# Replacements in an antibody Fv directed at bacterial acylphosphatase

The surface that this antibody covered on bacterial acylphosphatase was formed by two helices and the loops and strands beside them. It mixed leucines with acidic and basic side chains. All structures and outcomes described here were computed, and none was tested by experiment.

Target sequence: MDGSTRFLVSGKVQGVCFRAATRDEALRLGLRGHARNLPDGRVEVLAAGDSALIDRLAAWLRHGPPHARVDRVARSPADPGEAGADFSIG

Starting antibody: VH: QVQLVQSGAEVKKPGASVKVSCKAFGYTSTAGFMHWVRQAPGQGLEWVGWILIKFGKTNYAQKFQGRVTMTRDTSISTAYMELSRLRSDDTAVYYCARQSNYYLSLAIWGQGTMVTVSS VL: DIQMTQSPSSVSASVGDRVTIACRASESIMKLLNWYQQRPGKAPQLLIYAASRLQSGVPSRFSGSGSGTDFTLTINSLQPEDFATYYCQQPYSRHYTFGGGTKLEIK

Predicted complex (target, then binder):
Amino acid sequence: MDGSTRFLVSGKVQGVCFRAATRDEALRLGLRGHARNLPDGRVEVLAAGDSALIDRLAAWLRHGPPHARVDRVARSPADPGEAGADFSIG
Amino acid sequence: QVQLVQSGAEVKKPGASVKVSCKAFGYTSTAGFMHWVRQAPGQGLEWVGWILIKFGKTNYAQKFQGRVTMTRDTSISTAYMELSRLRSDDTAVYYCARQSNYYLSLAIWGQGTMVTVSS
Amino acid sequence: DIQMTQSPSSVSASVGDRVTIACRASESIMKLLNWYQQRPGKAPQLLIYAASRLQSGVPSRFSGSGSGTDFTLTINSLQPEDFATYYCQQPYSRHYTFGGGTKLEIK
């Protein structure tokens, strides 16, 4: 079952390779979308694909890469049309 | 439609290195993960690691850290696994396997490469 | 690493029998569990992904079930070509792991 989810990740998540690590995990899970730094210090992650694999990504995001500190992961539904064919970083 | 063809059998002495190749045919995508899995004679399957083909990023099983290197050459659709400081218990068939889009499964396997390590 | 324990390690059965093979993960892997068949001298072949979904071309006599930590592979009405070794495998972790295998032998 396909879905699309937006995650807003708070903490020490910029400048710690968070977006690149997220892209790598999303690609492993076969998910499309993006990871983008926001001006307020959060990272926006858009993930589209199989809903169970989006849930796996959600579990990974709570920890992130070794140098990150993840304080909060807020999720909300998103439009599948927002995601392109690949998984990008911005 | 996609086929993985591996390099031929190798016989090595302890302490040597071996580099096994895995060439993809019928490939329509250059993205994805190539895995390496080995099987000692009469034993089960053992995951060695993967390489993310597009970026060359790797992830190895703890047992092989420091002894294995996975690389690829996308211009010839070929992945490589090099195992160094060989010992007799590295004797095994080494398989490459392509990760599919179906729940991270290993749907396409090479024919295997026998690596024998003996003095 | 997530440890995968298969049981039994071997089973003898006759053509037409029903066989069930168990796989237990050391921690929850959701439904991220694959099953492979390996005939002697051959590379493994994917049978089942996501615990219960049949790979294209796999006969319907194969079925899988489970989630969390406990999973089963069932073969209904065994055929001669089903005598092989079966492996479960988890891709939940970035470090993939296989079960020890179950050899299915003809009685």
């Amino acid at each position: 079952m396909d879905g699309s989810t937006r995650f807003l990740v708070s903490g020490k998540v910029q400048g710690v390779c968070f977006r690149a690590a997220t892209r790598d995990e999303a690609l492993r899970l076969g998910l499309r979308g993006h990871a983008r730094n926001l001006p307020d210090g959060r990272v926006e992650v858009l993930a589209a694909g199989d809903s169970a694999l989006i849930d796996r990504l959600a579990a990974w995001l709570r920890h992130g890469p070794p140098h990150a500190r993840v304080d909060r992961v807020a999720r909300s539904p998103a439009d599948p049309g927002e995601a392109g064919a690949d998984f990008s970083i911005g | 439609q996609v086929q993985l063809v591996q390099s031929g059998a190798e016989v090595k002495k302890p302490g040597a290195s071996v580099k096994v190749s895995c060439k993809a045919f019928g490939y329509t995508s250059t993205a994805g993960f190539m895995h390496w899995v080995r099987q000692a004679p009469g034993q089960g399957l053992e995951w060695v690691g993967w390489i993310l083909i597009k970026f060359g990023k790797t992830n190895y099983a703890q047992k092989f850290q420091g002894r294995v290197t996975m690389t690829r050459d996308t211009s010839i659709s070929t992945a490589y696994m090099e195992l160094s400081r060989l010992r007799s218990d590295d004797t095994a068939v080494y398989y490459c396997a392509r990760q599919s889009n179906y729940y991270l499964s290993l749907a396409i396997w090479g024919q295997g490469t026998m690596v024998t390590v003996s003095s | 690493d997530i440890q995968m324990t298969q049981s039994p390690s071997s089973v003898s059965a006759s053509v037409g029998d029903r066989v069930t093979i168990a796989c237990r993960a050391s921690e929850s892997i959701m439904k991220l569990l694959n099953w492979y068949q390996q005939r002697p001298g051959k590379a493994p072949q994917l049978l089942i992904y996501a615990a219960s979904r049949l790979q294209s071309g796999v006969p319907s006599r194969f079925s899988g079930s489970g989630s969390g930590t406990d999973f089963t592979l069932t073969i209904n009405s065994l055929q001669p070509e089903d005598f092989a070794t079966y492996y479960c495998q988890q891709p939940y972790s970035r470090h993939y792991t296989f079960g020890g295998g179950t050899k299915l032998e003809i009685k």

Numbering runs sequentially along each chain. Antibody residues are marked VH or VL, and unmarked residues belong to the target. Each step was made from, and compared with, the best design so far, called the reference.

At the start, VH Phe33, VH Phe55 and VH Lys57 lay against the target helix carrying Arg23, Asp24, Leu27 and Arg28. VH Tyr103 and VL Leu32 covered the other helix around Leu53, while the backbone of VL Tyr92 linked the two through hydrogen bonds to Arg28 and Arg56.

## Step 1: VH asparagine 101 to arginine

Changing VH asparagine 101 to arginine was predicted to be tolerated, without benefit, so the reference stayed. In CDR-H3, the asparagine had no stable partner, and the arginine only grazed target Gly30. Its extra length and charge apparently found little use.

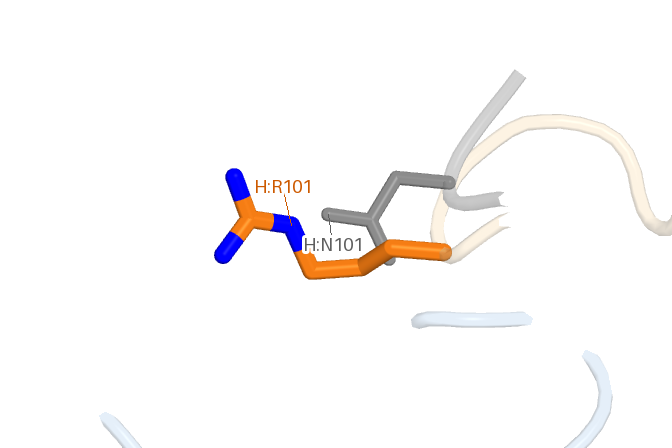
VH asparagine 101 to arginine, with the old side chain gray and the new one orange; target residues, blue in close-ups, were too distant to be drawn here. Each close-up shows one of several predicted models, with close polar atoms joined by dashes; the text goes by what most predictions agree on, which may be fewer bonds.

## Step 2: VH phenylalanine 55 to aspartate and VL arginine 53 to glutamine

Together, VH phenylalanine 55 to aspartate and VL arginine 53 to glutamine underperformed in silico and were dropped. The CDR-H2 phenylalanine had rested on target Arg23 and Leu27, while the CDR-L2 arginine had just reached Asp50. The variant could not be placed reliably on the target. Exchanging a ring for a charge beside a leucine was a plausible cause, but neither replacement was tested alone.

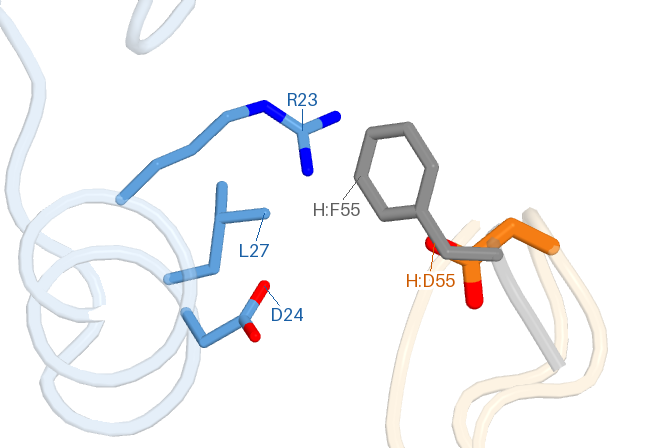
VH phenylalanine 55 to aspartate, with target Arg23, Asp24 and Leu27.

## Step 3: VH lysine 57 to tyrosine

The predicted effect of VH lysine 57 to tyrosine was strongly negative, and the lysine was kept. This CDR-H2 residue had formed a salt bridge with target Asp24, despite the like charge of Arg23 nearby. With tyrosine, no dependable binding arrangement emerged, suggesting that the salt bridge was worth more than relief from the repulsion.

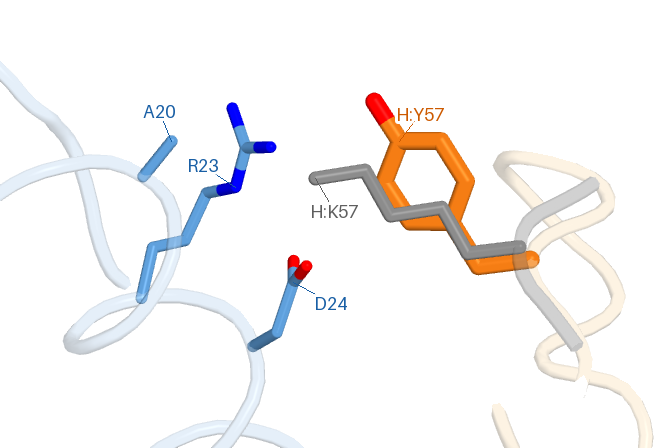
VH lysine 57 to tyrosine, with target Ala20, Arg23 and Asp24.

## Step 4: VH lysine 57 to arginine

With VH lysine 57 changed to arginine, the modelled interface improved, and this variant became the reference. Arginine remained near target Arg23 and preserved the salt bridge to Asp24, but also lay against that aspartate. Elsewhere, VH Trp50 gained contact with Arg28. The broad, flat guanidinium group probably supplied the same charge as lysine with a closer fit.

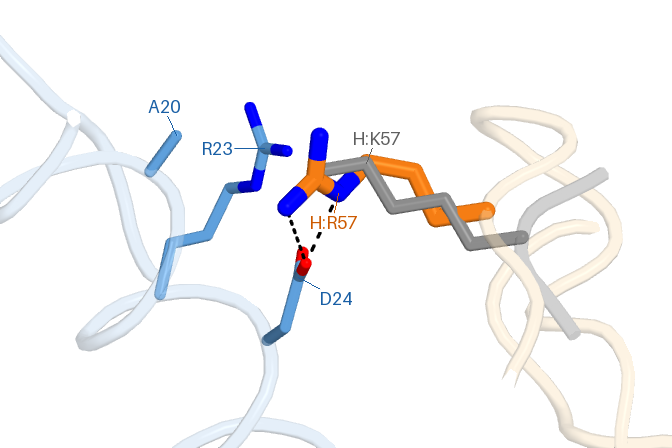
VH lysine 57 to arginine, with target Ala20, Arg23 and Asp24.

## Step 5: VH asparagine 101 to arginine

On the new reference, VH asparagine 101 to arginine was predicted to be neutral and was not adopted. The asparagine still lacked a lasting contact, whereas the arginine brushed target Gly30 and Ala85. Such glancing contacts with the loops seemed too slight to matter.

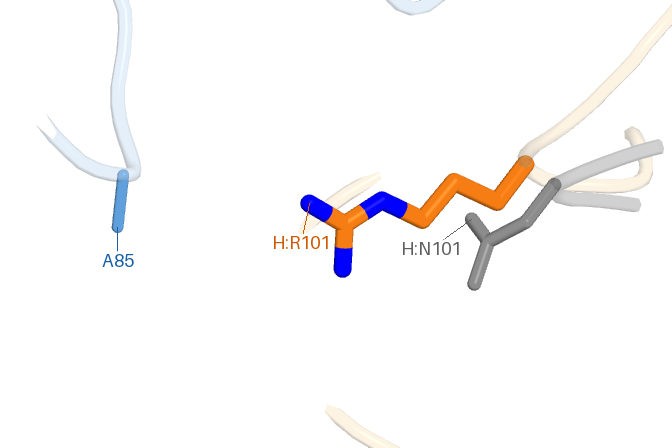
VH asparagine 101 to arginine, with target Ala85.

## Step 6: VH arginine 57 to leucine

Changing VH arginine 57 to leucine was predicted to be severely damaging, so arginine stayed. Leucine had no charge with which to reproduce the salt bridge to target Asp24, and the antibody's position became uncertain. As with tyrosine, a largely hydrophobic side chain appeared to be a poor substitute for the ion pair.

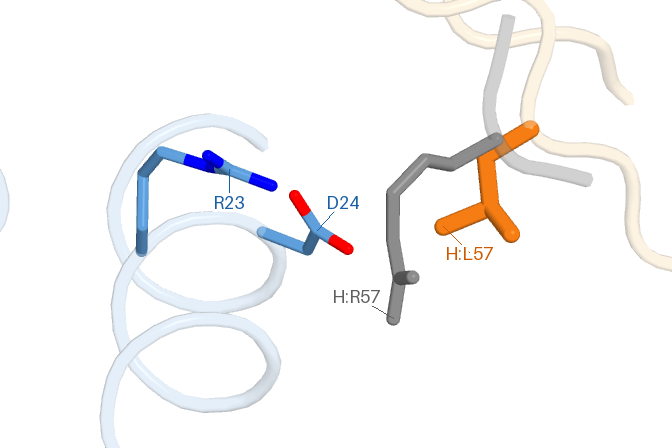
VH arginine 57 to leucine, with target Arg23 and Asp24.

## Step 7: VL arginine 53 to lysine

VL arginine 53 to lysine made little difference in silico, and the reference was unchanged. In this background, neither side chain engaged the target consistently from CDR-L2. The exchange conserved the charge and presumably had little to disturb.

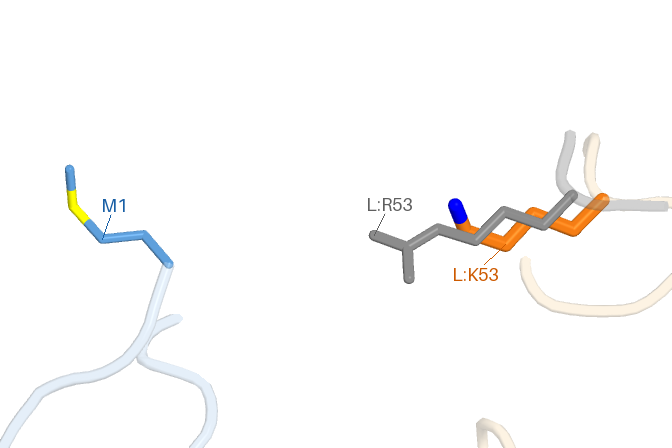
VL arginine 53 to lysine, with target Met1.

## Step 8: VH leucine 104 to proline

VH leucine 104 to proline was predicted to be highly advantageous and was carried forward. The CDR-H3 leucine had lain against target Arg28 and Leu29, whereas proline sat against Leu29 and Leu53. VL Arg53 gained a salt bridge to Asp50 and VL Arg94 settled against Arg28, although VH Tyr103 lost its hydrogen bond and packing with Asp50.

Proline's compact, nonpolar ring restricts the backbone. It may have suited the target leucines while shaping the loop so that VL could approach more closely.

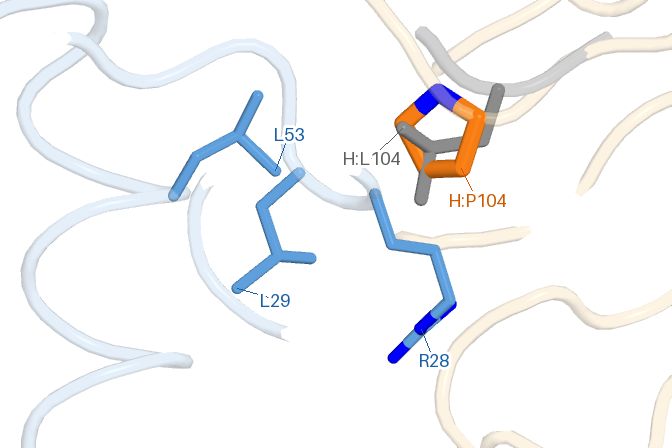
VH leucine 104 to proline, with target Arg28, Leu29 and Leu53.

## Step 9: VH leucine 52 to isoleucine and VL tyrosine 96 to phenylalanine

When VH leucine 52 to isoleucine was combined with VL tyrosine 96 to phenylalanine, the modelled interface deteriorated, and neither was kept. In CDR-H2, isoleucine met target Asp24 as leucine had. In CDR-L3, tyrosine had hydrogen-bonded to Arg28 and lain against it, but phenylalanine hardly reached it. VH Trp50 also lost Arg28, though the VL Ser93 backbone gained a hydrogen bond to it. The missing hydroxyl was a likely cost, but the pairing left its share unresolved.

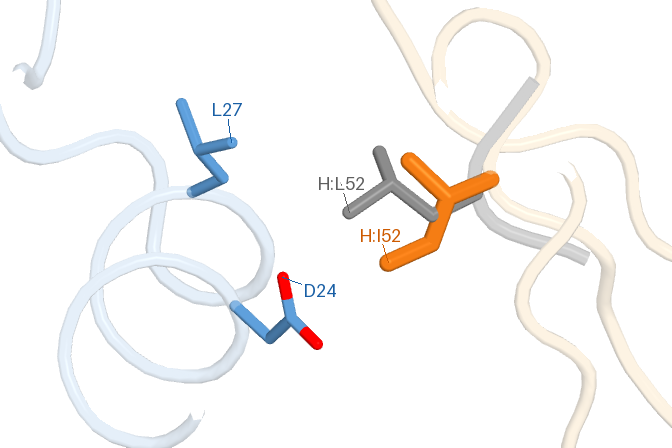
VH leucine 52 to isoleucine, with target Asp24 and Leu27.

## Step 10: VL serine 93 to arginine

VL serine 93 to arginine had a negative predicted effect and was set aside. Both residues only skimmed target Arg28 and Arg56 from CDR-L3, so the contacts did not explain the result. A larger side chain may have been awkward for this loop, particularly a positive one near those arginines.

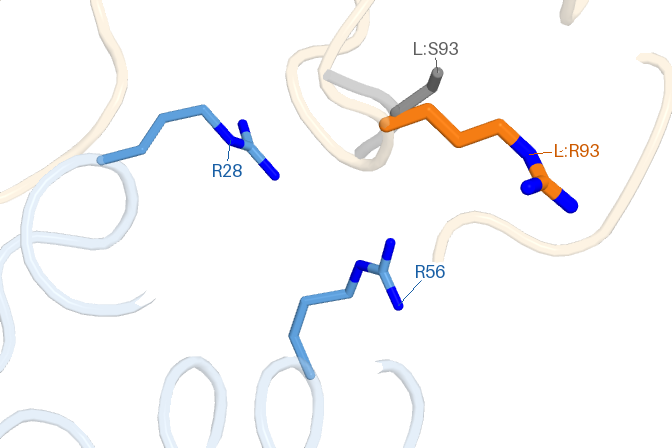
VL serine 93 to arginine, with target Arg28 and Arg56.

## Step 11: VH arginine 57 to glutamine and VL tyrosine 96 to aspartate

The variant combining VH arginine 57 to glutamine with VL tyrosine 96 to aspartate underperformed badly in silico and was discarded. Glutamine still touched target Asp24, but without a salt bridge. Aspartate lost the tyrosine's hydrogen bond and packing with Arg28 and found no regular partner, despite its complementary charge. VL Arg94 also lost its packing against Arg28. Either replacement, or both, could have caused the decline.

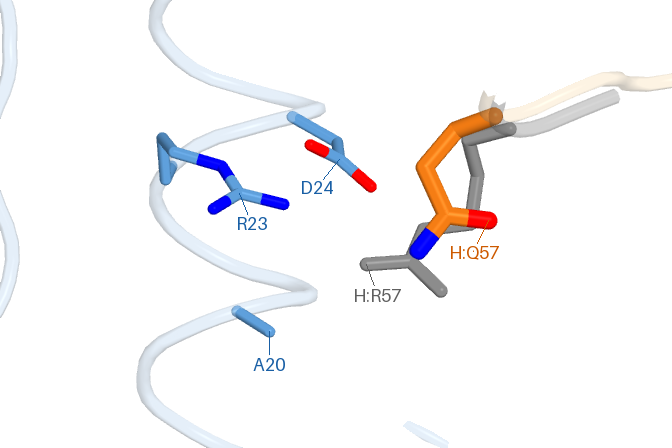
VH arginine 57 to glutamine, with target Ala20, Arg23 and Asp24.

## Step 12: VL serine 93 to tryptophan

Changing VL serine 93 to tryptophan was predicted to be damaging, and serine remained. Contact with target Arg28 and Arg56 was marginal before and after, again offering no direct explanation. Since both a charged and a neutral large residue had fared poorly, size or loop geometry seemed a better common cause than charge.

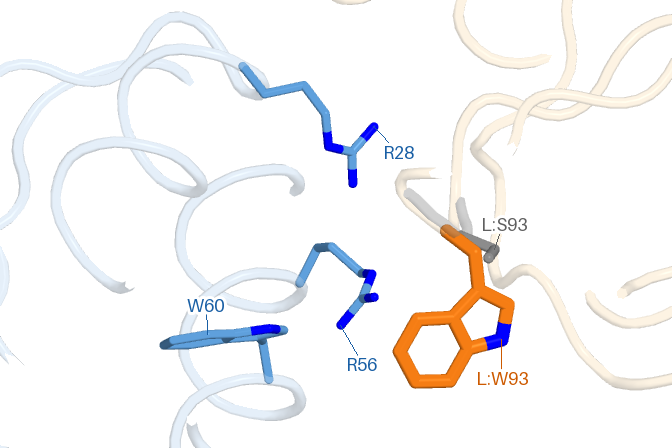
VL serine 93 to tryptophan, with target Arg28, Arg56 and Trp60.

## Step 13: VL leucine 32 to serine

For VL leucine 32 to serine, the predicted effect was sharply negative, and the reference stood. The CDR-L1 leucine had nestled against target Leu53 and Arg56, and the serine variant had no trustworthy placement. A small polar residue probably could not cover the nonpolar surface offered by a leucine and an arginine's hydrocarbon stem.

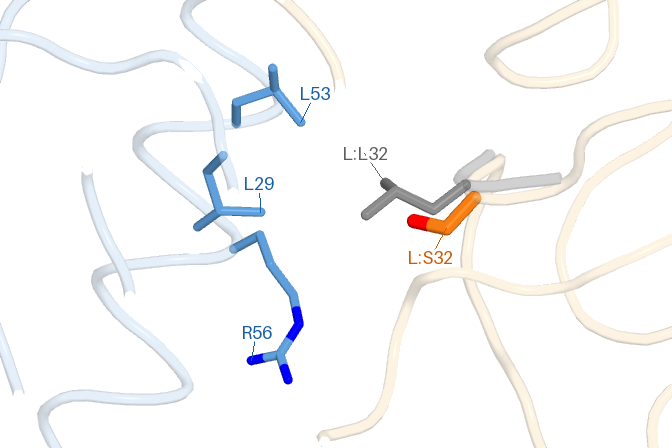
VL leucine 32 to serine, laid onto the earlier design's pose, with target Leu29, Leu53 and Arg56.

## Step 14: VH asparagine 101 to arginine and VH serine 105 to threonine

VH asparagine 101 to arginine, paired with VH serine 105 to threonine, outperformed the reference in silico, and both were carried forward. Where asparagine had grazed target Gly30, arginine hydrogen-bonded to the backbone of Ala85. Neither serine nor threonine made a sustained target contact. Nearby in CDR-H3, VH Tyr102 gained packing against Arg32 and VH Tyr103 against Asp50, while the VL Ser93 backbone gained a hydrogen bond to Arg28.

The arginine alone had been neutral, but only before VH Pro104 was present. The proline, the branched threonine or both may have positioned it differently, so neither new replacement could take sole credit.

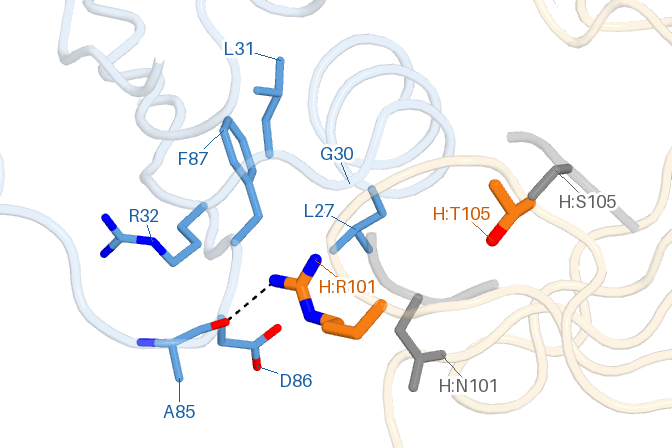
VH asparagine 101 to arginine and VH serine 105 to threonine, with target residues including Gly30, Arg32 and Ala85.

## Step 15: VH lysine 54 to histidine

VH lysine 54 to histidine was predicted to be tolerated but brought no gain, so lysine stayed. Although this CDR-H2 lysine had formed a salt bridge with target Asp86 at the start, it scarcely reached that residue in the current reference. Histidine had no persistent contact, and apparently little was lost.

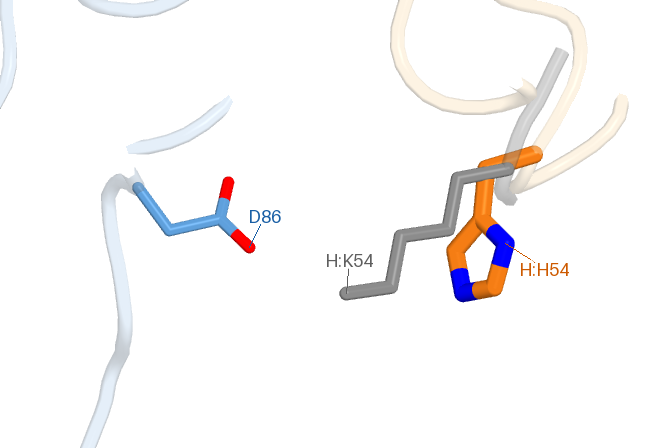
VH lysine 54 to histidine, with target Asp86.

## Step 16: VH phenylalanine 33 to tyrosine

After VH phenylalanine 33 was changed to tyrosine, the modelled interface deteriorated, and the replacement was rejected. The CDR-H1 phenylalanine had covered target Leu27 and Arg28. Tyrosine stayed against Arg28 and hydrogen-bonded to its backbone, but gave up Leu27. VL Met30 gained contact with Asp55, yet packing was lost between VH Trp50 and Arg28, VH Leu52 and Asp24, and VH Phe55 and Arg23. Accommodating the hydroxyl may have displaced CDR-H2, costing more than the new bond returned.

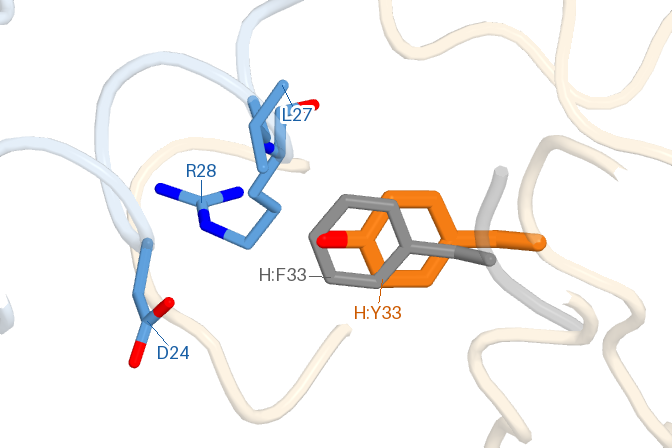
VH phenylalanine 33 to tyrosine, with target Asp24, Leu27 and Arg28.

## Step 17: VL proline 91 to tryptophan

VL proline 91 to tryptophan underperformed in silico and was not retained. This CDR-L3 position kept its backbone hydrogen bond to target Arg28, and the new ring reached Leu53. VH Tyr103 regained its hydrogen bond to Asp50, but VH Pro104 lost contact with Leu53, VH Tyr102 with Arg32, and VL Met30 with Ala52. The bulky indole seemed to compete for a surface that was already covered.

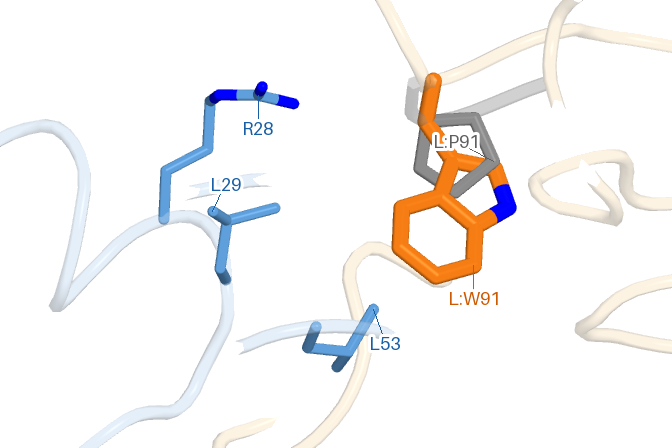
VL proline 91 to tryptophan, with target Arg28, Leu29 and Leu53.

## The final design

The best design was the reference established in step 14, which far outperformed the start in silico and had a confidently predicted interface. It carried four replacements, all in VH: lysine 57 to arginine, asparagine 101 to arginine, leucine 104 to proline and serine 105 to threonine.

Final antibody: VH: QVQLVQSGAEVKKPGASVKVSCKAFGYTSTAGFMHWVRQAPGQGLEWVGWILIKFGRTNYAQKFQGRVTMTRDTSISTAYMELSRLRSDDTAVYYCARQSRYYPTLAIWGQGTMVTVSS VL: DIQMTQSPSSVSASVGDRVTIACRASESIMKLLNWYQQRPGKAPQLLIYAASRLQSGVPSRFSGSGSGTDFTLTINSLQPEDFATYYCQQPYSRHYTFGGGTKLEIK

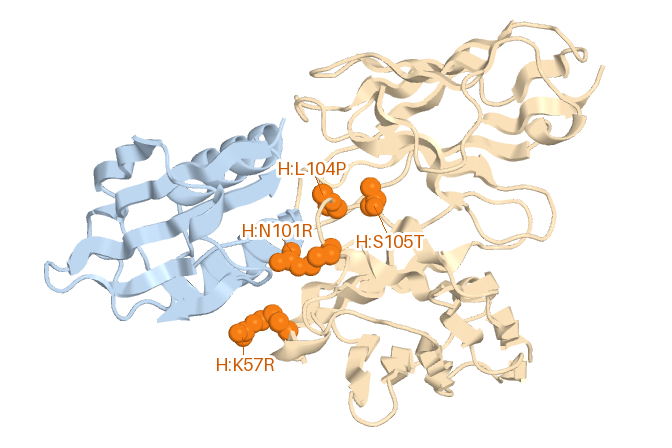
The whole final complex, with the target pale blue, the antibody pale orange and the side chains that differ from the start as orange spheres.

## What the predictions favored against this target

The predictions favored a binder that surrounded target Arg28. VH Phe33, VH Trp50, VL Arg94 and VL Tyr96 lay against it, while VH Gln99, VL Tyr96 and the backbone of VL residues 91 to 93 supplied hydrogen bonds. On the same helix, Asp24 called for a positive charge at VH 57, preferably arginine.

Around target Leu53, the preference was for nonpolar side chains of modest size, namely leucine at VL 32 and proline at VH 104, alongside VH Tyr103. In that setting, VH Arg101 and VH Thr105 were favored as a pair, with the arginine reaching the Ala85 loop.

The predictions argued against an uncharged residue at VH 57, a small polar one at VL 32, bulk at VL 91 or VL 93, and an added hydroxyl at VH 33. VH Phe55 and VL Tyr96 also seemed worth preserving, although that evidence came only from paired replacements. A new hydrogen bond or a larger ring was not enough when it came at the expense of the surrounding packing.